# Reading a nanobody interface, edit by edit

The starting design is a nanobody set against a bacterial GIY-YIG nuclease family protein. Every structure here, and every gain, loss or tie, comes from computation rather than measurement.

Target: MSKSTVTYLIHFERPIGNPDNPRGQAQHYIGCATGGHEGFRRRIEEHRKGAGARIMAFVTQTGISWDVVRTWEGTDFQIEKRLKAIHKAKRVCPICSQKKGDK

Starting nanobody: QVQLVESGGGLVQPGRSLRLSCAASGYFLGYFPMAWYRQAPGKQRELVASIRTSGRTYYADSVKGRFTISRDNGKNTVYLQMNSLKPEDTAVYYCNVFGSDYWGQGTQVTVSS

Modelled complex:
């Protein structure tokens, strides 16, 4: 059991997309890395360097801060697919749960 | 396996200060928001402070102005500076990778005259 998947939720400090179109904005990214914690670390470093997924490259290269706010470990039982299917990453984001108290 | 180790707790008189540390091995904390929680006997664990990778912080109202969370990614360590301690701050303090099930074992802080 040395290799597993890590599904992760990233929260952006600011939403991206057209500010005049609320449905066209995003403030989260859901990704998945194979290779356990080592694979996860490499994937996050790619995002930090702007070398990962297109949306993460955009966020990082424009200087928008972001945090990994949750991880789920599994054996590819489609945790990523279930999270994306709910279409509301805010519901599982602990930062968004604190919005009124966070300044 | 990730391990978080808290240290720096103790018994102090009201008005004094303590600095808690949380170190990790095998896990780089610098990608994550980090948090301190506390739990007093008979009460639910409550969020005390959190810090994002940007440096942005959150504090519970009961500790604002007295406690400061900080991080040093070069040492892979998160700190909680606790000033002007009150008896109501007595609790076990826990470090947590915010949003995860990874917790330290806790460090006891007791504020009593």
């Amino acid at each position: 059991m040395s290799k597993s998947t890590v599904t992760y939720l990233i929260h952006f400090e600011r939403p991206i997309g057209n500010p005049d179109n609320p449905r066209g904005q995003a403030q989260h990214y859901i990704g998945c890395a194979t290779g356990g914690h080592e694979g996860f670390r490499r994937r996050i470093e790619e995002h930090r360097k702007g070398a990962g997924a297109r949306i993460m490259a955009f966020v990082t290269q424009t200087g928008i801060s972001w945090d990994v706010v949750r991880t789920w470990e599994g054996t590819d039982f489609q945790i990523e697919k279930r999270l994306k299917a709910i279409h509301k990453a805010k519901r599982v984001c602990p930062i968004c749960s604190q919005k009124k108290g966070d300044k | 396996q990730v391990q978080l180790v808290e240290s720096g707790g103790g018994l102090v008189q009201p008005g004094r200060s303590l600095r808690l540390s949380c170190a990790a091995s095998g896990y780089f904390l610098g990608y994550f928001p980090m948090a301190w929680y506390r739990q007093a006997p008979g009460k639910q664990r409550e969020l005390v402070a959190s810090i994002r990778t940007s440096g942005r912080t959150y504090y519970a109202d009961s500790v604002k102005g007295r406690f400061t969370i900080s991080r040093d990614n070069g040492k892979n360590t998160v700190y909680l500076q606790m000033n002007s301690l009150k008896p109501e701050d007595t609790a076990v303090y826990y470090c947590n990778v915010f949003g995860s099930d990874y917790w330290g074992q806790g460090t006891q802080v007791t504020v009593s005259s």

Numbering runs sequentially along each chain, not by an antibody scheme.

In the binder's CDR1, Y27, Y31 and F32 lie along the target helix bearing H37, F40, I44 and E45, while P33 rests on target strand residues D67 and V69. In CDR2, R52 and T53 meet target D67, and Y58 reaches target G101 and D102. In CDR3, F98 covers target P94, I95 and Q98.

Each round edits the parent sequence, meaning the best design so far.

## Round 1

Problem: Does the P33->K variant, edited in CDR1, lose affinity for the target?

Solution: No, it gains predicted affinity. Proline lay against target D67 and V69. Lysine instead touches target I95 and forms a salt bridge and a hydrogen bond with target D102, which binder S50 and R52 also engage. A long, positive side chain plausibly suits this acidic loop residue. The edit is kept.

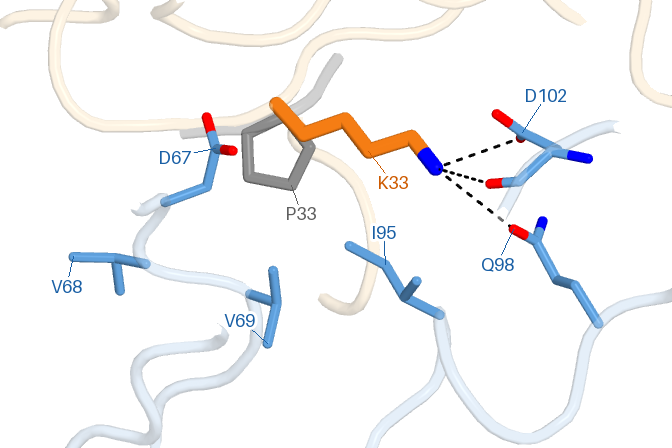
P33->K near target D67, V69, I95 and D102, with the old side chain gray, the new one orange and target residues blue. Only one of the repeated predictions is pictured each time, with dashes for its possible hydrogen bonds; some don't hold up in repeat predictions, and the text doesn't count them.

## Round 2

Problem: Briefly, what does K33->L do to binding?

Solution: It impairs predicted binding. Leucine touches target V69 and I95 and makes a backbone hydrogen bond with target V68, but the bonds from binder positions 33, 50 and 52 to target D102 vanish. In this setting, the new contacts apparently cannot replace them. K33 stays.

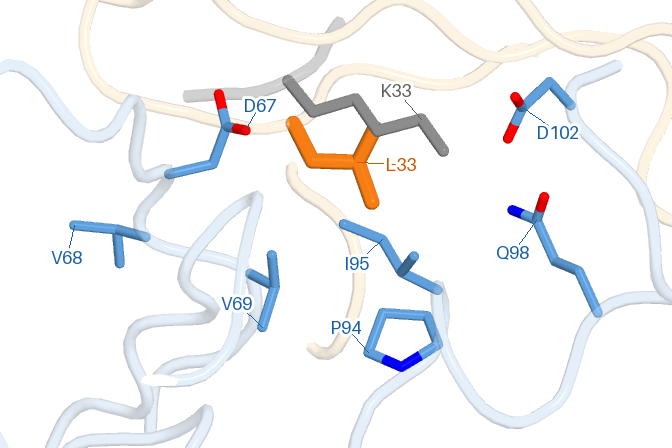
K33->L near target V68, V69, I95 and D102.

## Round 3

Problem: Is the binder worse than the parent sequence after Y27->T in CDR1 and Y58->R in CDR2?

Solution: Yes, it is predicted to bind far worse. Y27 touched target H37, and Y58 touched target G101 and D102. The variant cannot be placed reliably, so neither ring's loss can be singled out. Both tyrosines stay.

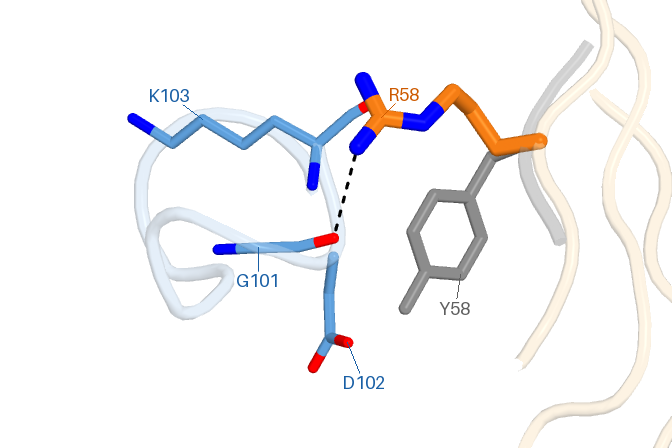
Y58->R near target G101, D102 and K103.

## Round 4

Problem: Does the variant with Y31->N in CDR1 and S100->F in CDR3 lose affinity?

Solution: No, predicted affinity rises. Asparagine gives up tyrosine's contacts with target R41, I44, E45 and V68, and meets target R48 instead. Serine had no stable partner, whereas phenylalanine nestles against target H37, F40 and T71. Covering that partly aromatic patch may help, though neither edit is tested alone. Both are kept.

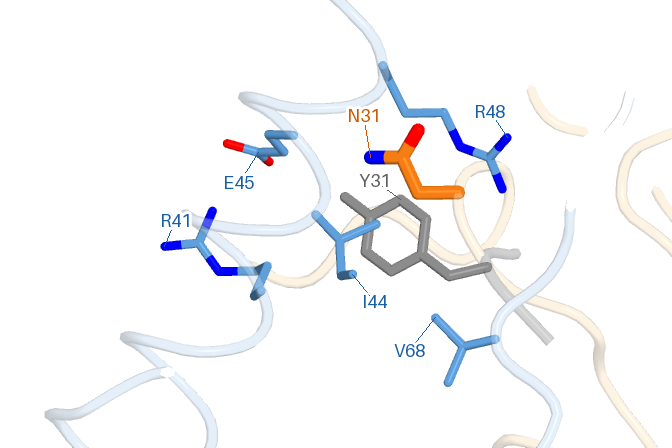
Y31->N near target R41, I44, E45 and R48.

## Round 5

Problem: How do Y27->V in CDR1 and T53->Q in CDR2 affect binding?

Solution: They impair it in the model. Valine loses tyrosine's contact with target R41. Glutamine keeps a backbone bond to target D67 but loses threonine's side-chain bonds to that residue and the target W66 backbone. Either loss could matter, and both edits are dropped.

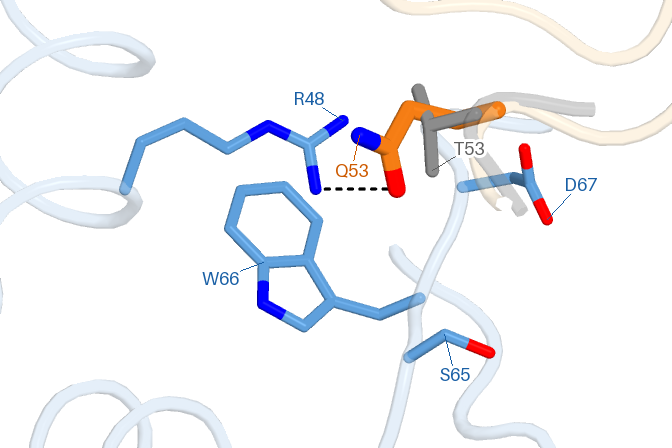
T53->Q near target R48, W66 and D67.

## Round 6

Problem: Is the binder worse after Y27->Q alone?

Solution: No, it is predicted to bind about the same. Like tyrosine, glutamine lies against target R41, suggesting that reach may matter more here than a ring. The parent sequence keeps Y27.

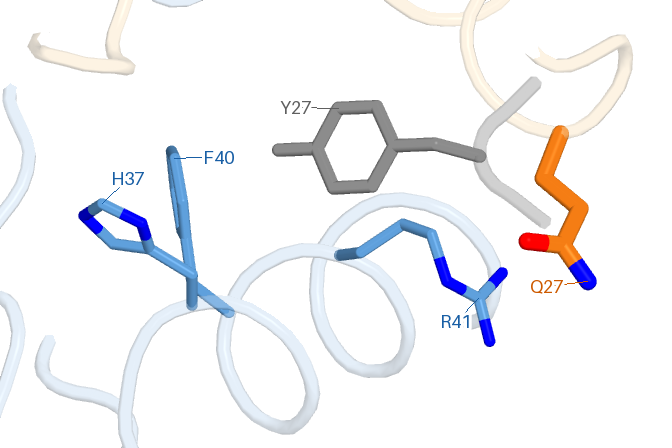
Y27->Q near target H37, F40 and R41.

## Round 7

Problem: Does the S54->R variant, edited in CDR2, lose affinity?

Solution: Yes, predicted affinity falls. Serine only grazes target S65. Arginine rests against it and bonds to the target G63 backbone, while binder R56 loses its salt bridge to target E13. This exchange does not clearly explain the decline. S54 stays.

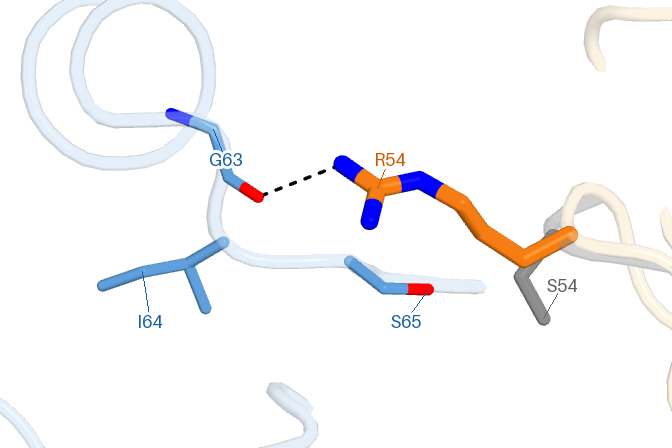
S54->R near target G63, I64 and S65.

## Round 8

Problem: What do R52->K in CDR2 and F100->Y in CDR3 do to binding?

Solution: They greatly impair predicted binding, leaving no dependable placement. R52 lay against target D67 and I95, and F100 against target H37, F40 and T71. Lysine's shorter reach or tyrosine's added hydroxyl could be responsible. Neither edit is kept.

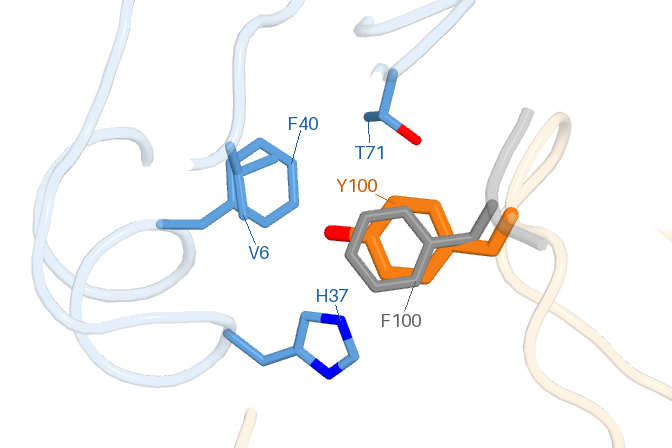
F100->Y, laid onto the parent sequence's pose, near target V6, H37, F40 and T71.

## Round 9

Problem: Is the binder worse after R52->N in CDR2 and F98->S in CDR3?

Solution: Yes, expected binding is far worse, and the docking is again uncertain. Small polar residues replace an arginine touching target D67 and I95 and a ring touching target V69 and P94. This round and the previous one both remove R52, which suggests it matters without proving so. Both edits are dropped.

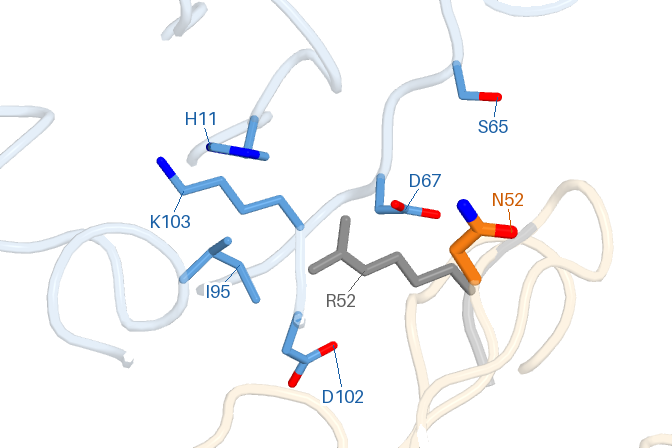
R52->N near target H11, D67, I95 and D102.

## Round 10

Problem: Does the F28->T variant, edited in CDR1, lose affinity?

Solution: No, it gains predicted affinity, although neither residue holds a lasting target contact. Elsewhere, binder G26 bonds to target R41, binder K33 and Y58 reach target K103, and binder R56 loses its bridge to target E13. The benefit seems indirect, perhaps through loop shape. T28 is kept.

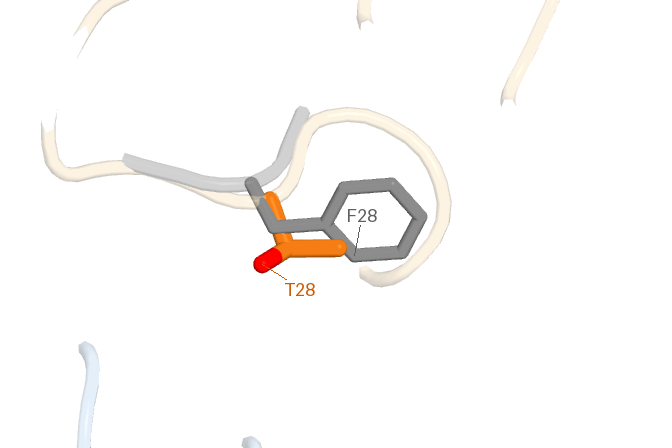
F28->T, with no target residue close enough to draw.

## Round 11

Problem: How do G30->I in CDR1 and F98->G in CDR3 affect binding?

Solution: They impair predicted binding. Position 30, previously unengaged, gains a backbone bond to target R48, while binder N31 loses its own. Position 98 trades ring contact with target V69 for a backbone bond with target R70. The two effects cannot be separated, and the parent sequence stands.

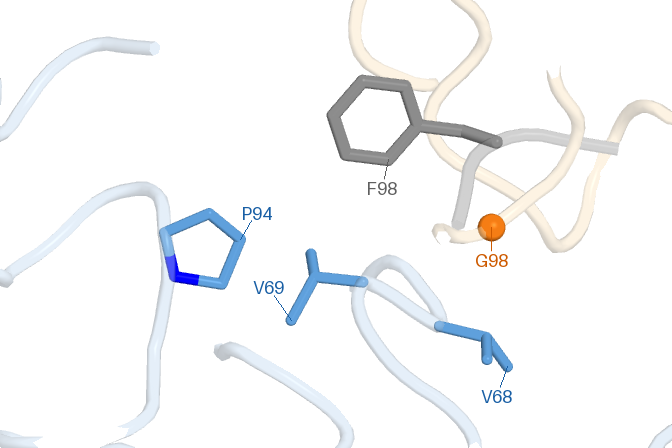
F98->G near target V68, V69 and P94.

## Round 12

Problem: Is the binder worse after Y27->D in CDR1?

Solution: Yes, it is predicted to bind worse. Aspartate bonds to target H37 but leaves tyrosine's partner, target R41. The binder shifts, and its F32 loses contact with target I44. Despite its complementary charge, aspartate may be too short to preserve the R41 contact. Y27 stays.

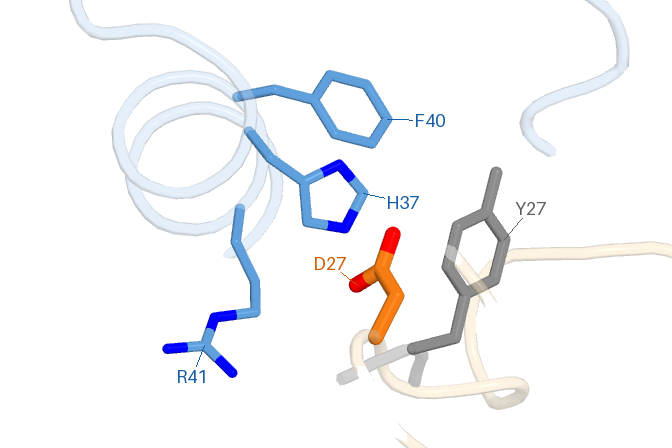
Y27->D near target H37, F40 and R41, with the old binder laid onto the new pose.

## Round 13

Problem: Does the K33->H variant lose affinity?

Solution: Yes, it loses predicted affinity. Histidine still touches target D67 but lacks lysine's bond to the target K103 backbone, probably for want of reach. Contacts gained by binder R52, R56 and F98 do not appear to compensate. K33 stays.

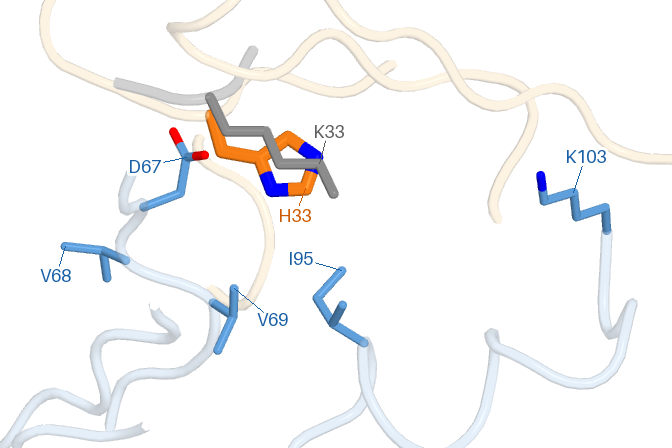
K33->H near target D67 and K103.

## Round 14

Problem: What does K33->L do to binding in the current parent sequence?

Solution: It impairs modelled binding again. Leucine touches target D67 and V69, but its hydrocarbon side chain cannot bond to target K103 as lysine does. Binder Y58 also loses target D102 and K103. The edit is dropped.

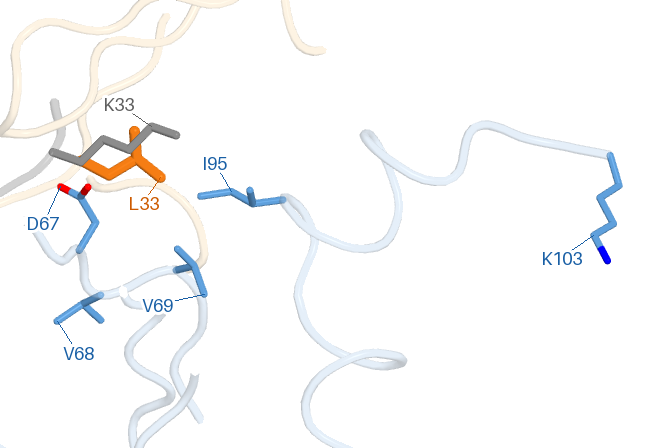
K33->L near target D67, V69 and K103.

## Round 15

Problem: Is the binder worse after L29->F and G30->I in CDR1?

Solution: Yes, it is predicted to bind far worse. Neither position engages the target steadily before or after, and binder R52 even gains a salt bridge to target D102. Contacts do not explain the drop, though added bulk might strain the loop. Neither edit is kept.

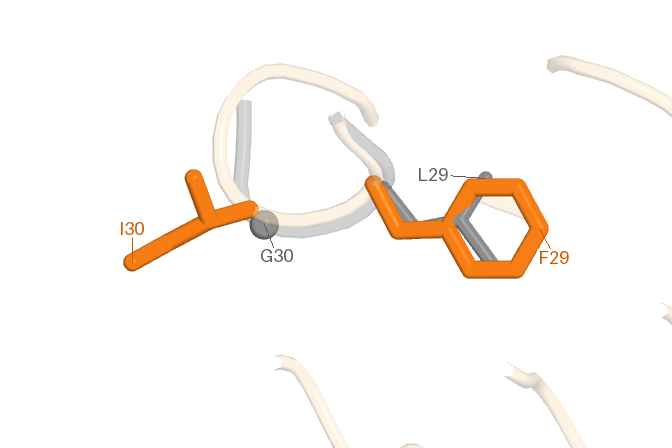
L29->F and G30->I, with no target residue close enough to draw.

## Round 16

Problem: Does the variant with K33->L in CDR1 and F98->G in CDR3 lose affinity?

Solution: No, predicted affinity rises. Leucine gives up target D67 and K103 for target V69 and I95, plus a backbone bond with target V68. Glycine trades target V69 for a backbone bond with target R70. The binder shifts, bringing its Y27 onto target H37 and F40. Since leucine alone impairs this same parent sequence, removing the ring may give it room and let both backbones approach the strand. Both edits are kept.

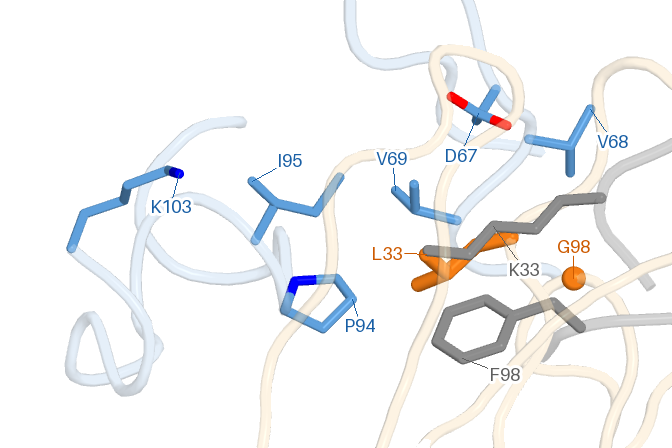
K33->L and F98->G near target V68, V69, P94 and I95.

## The resulting design

The round 16 variant is the overall best, predicted to bind far better than the start, with a confidently modelled interface. It carries F28->T, Y31->N, P33->L, F98->G and S100->F.

Final nanobody: QVQLVESGGGLVQPGRSLRLSCAASGYTLGNFLMAWYRQAPGKQRELVASIRTSGRTYYADSVKGRFTISRDNGKNTVYLQMNSLKPEDTAVYYCNVGGFDYWGQGTQVTVSS

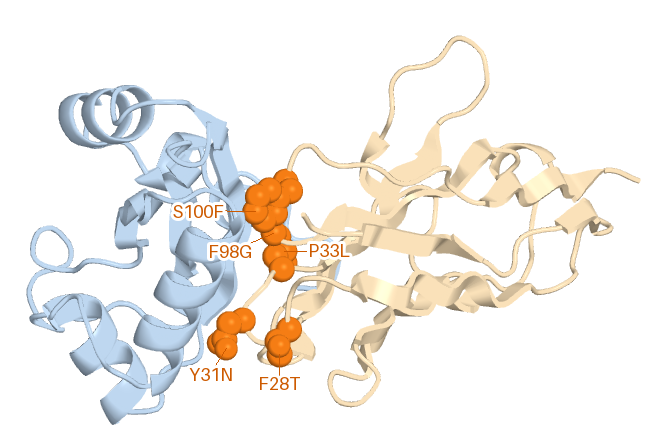
The final complex, with the target pale blue, the binder pale orange and side chains that differ from the start as orange spheres.

## What this target wants

The predictions favor backbone pairing with the target's strand: binder N31 and L33 with target V68, and binder G98 with target R70. Nonpolar side chains flank this pairing, with binder L33 on target V69 and I95, and binder F32 and F100 around target F40. Leucine at 33 is favored only alongside G98; with F98 present, lysine does best.

On the target's helix, the models favor a long side chain at binder position 27, tyrosine or glutamine, reaching target R41. Binder T28, G30 and N31 hydrogen-bond to target R48. In CDR2, the final model has threonine at 53 bonding to target D67, and R52, S54 and R56 supplying positive or hydroxyl partners for target E13.

The predictions disfavor aspartate at binder position 27, histidine at 33 and arginine at 54. Short replacements at 27, bulk at 29 and 30, and changes to R52, T53, Y58 or F100 also call for caution, though most of that evidence comes from paired edits.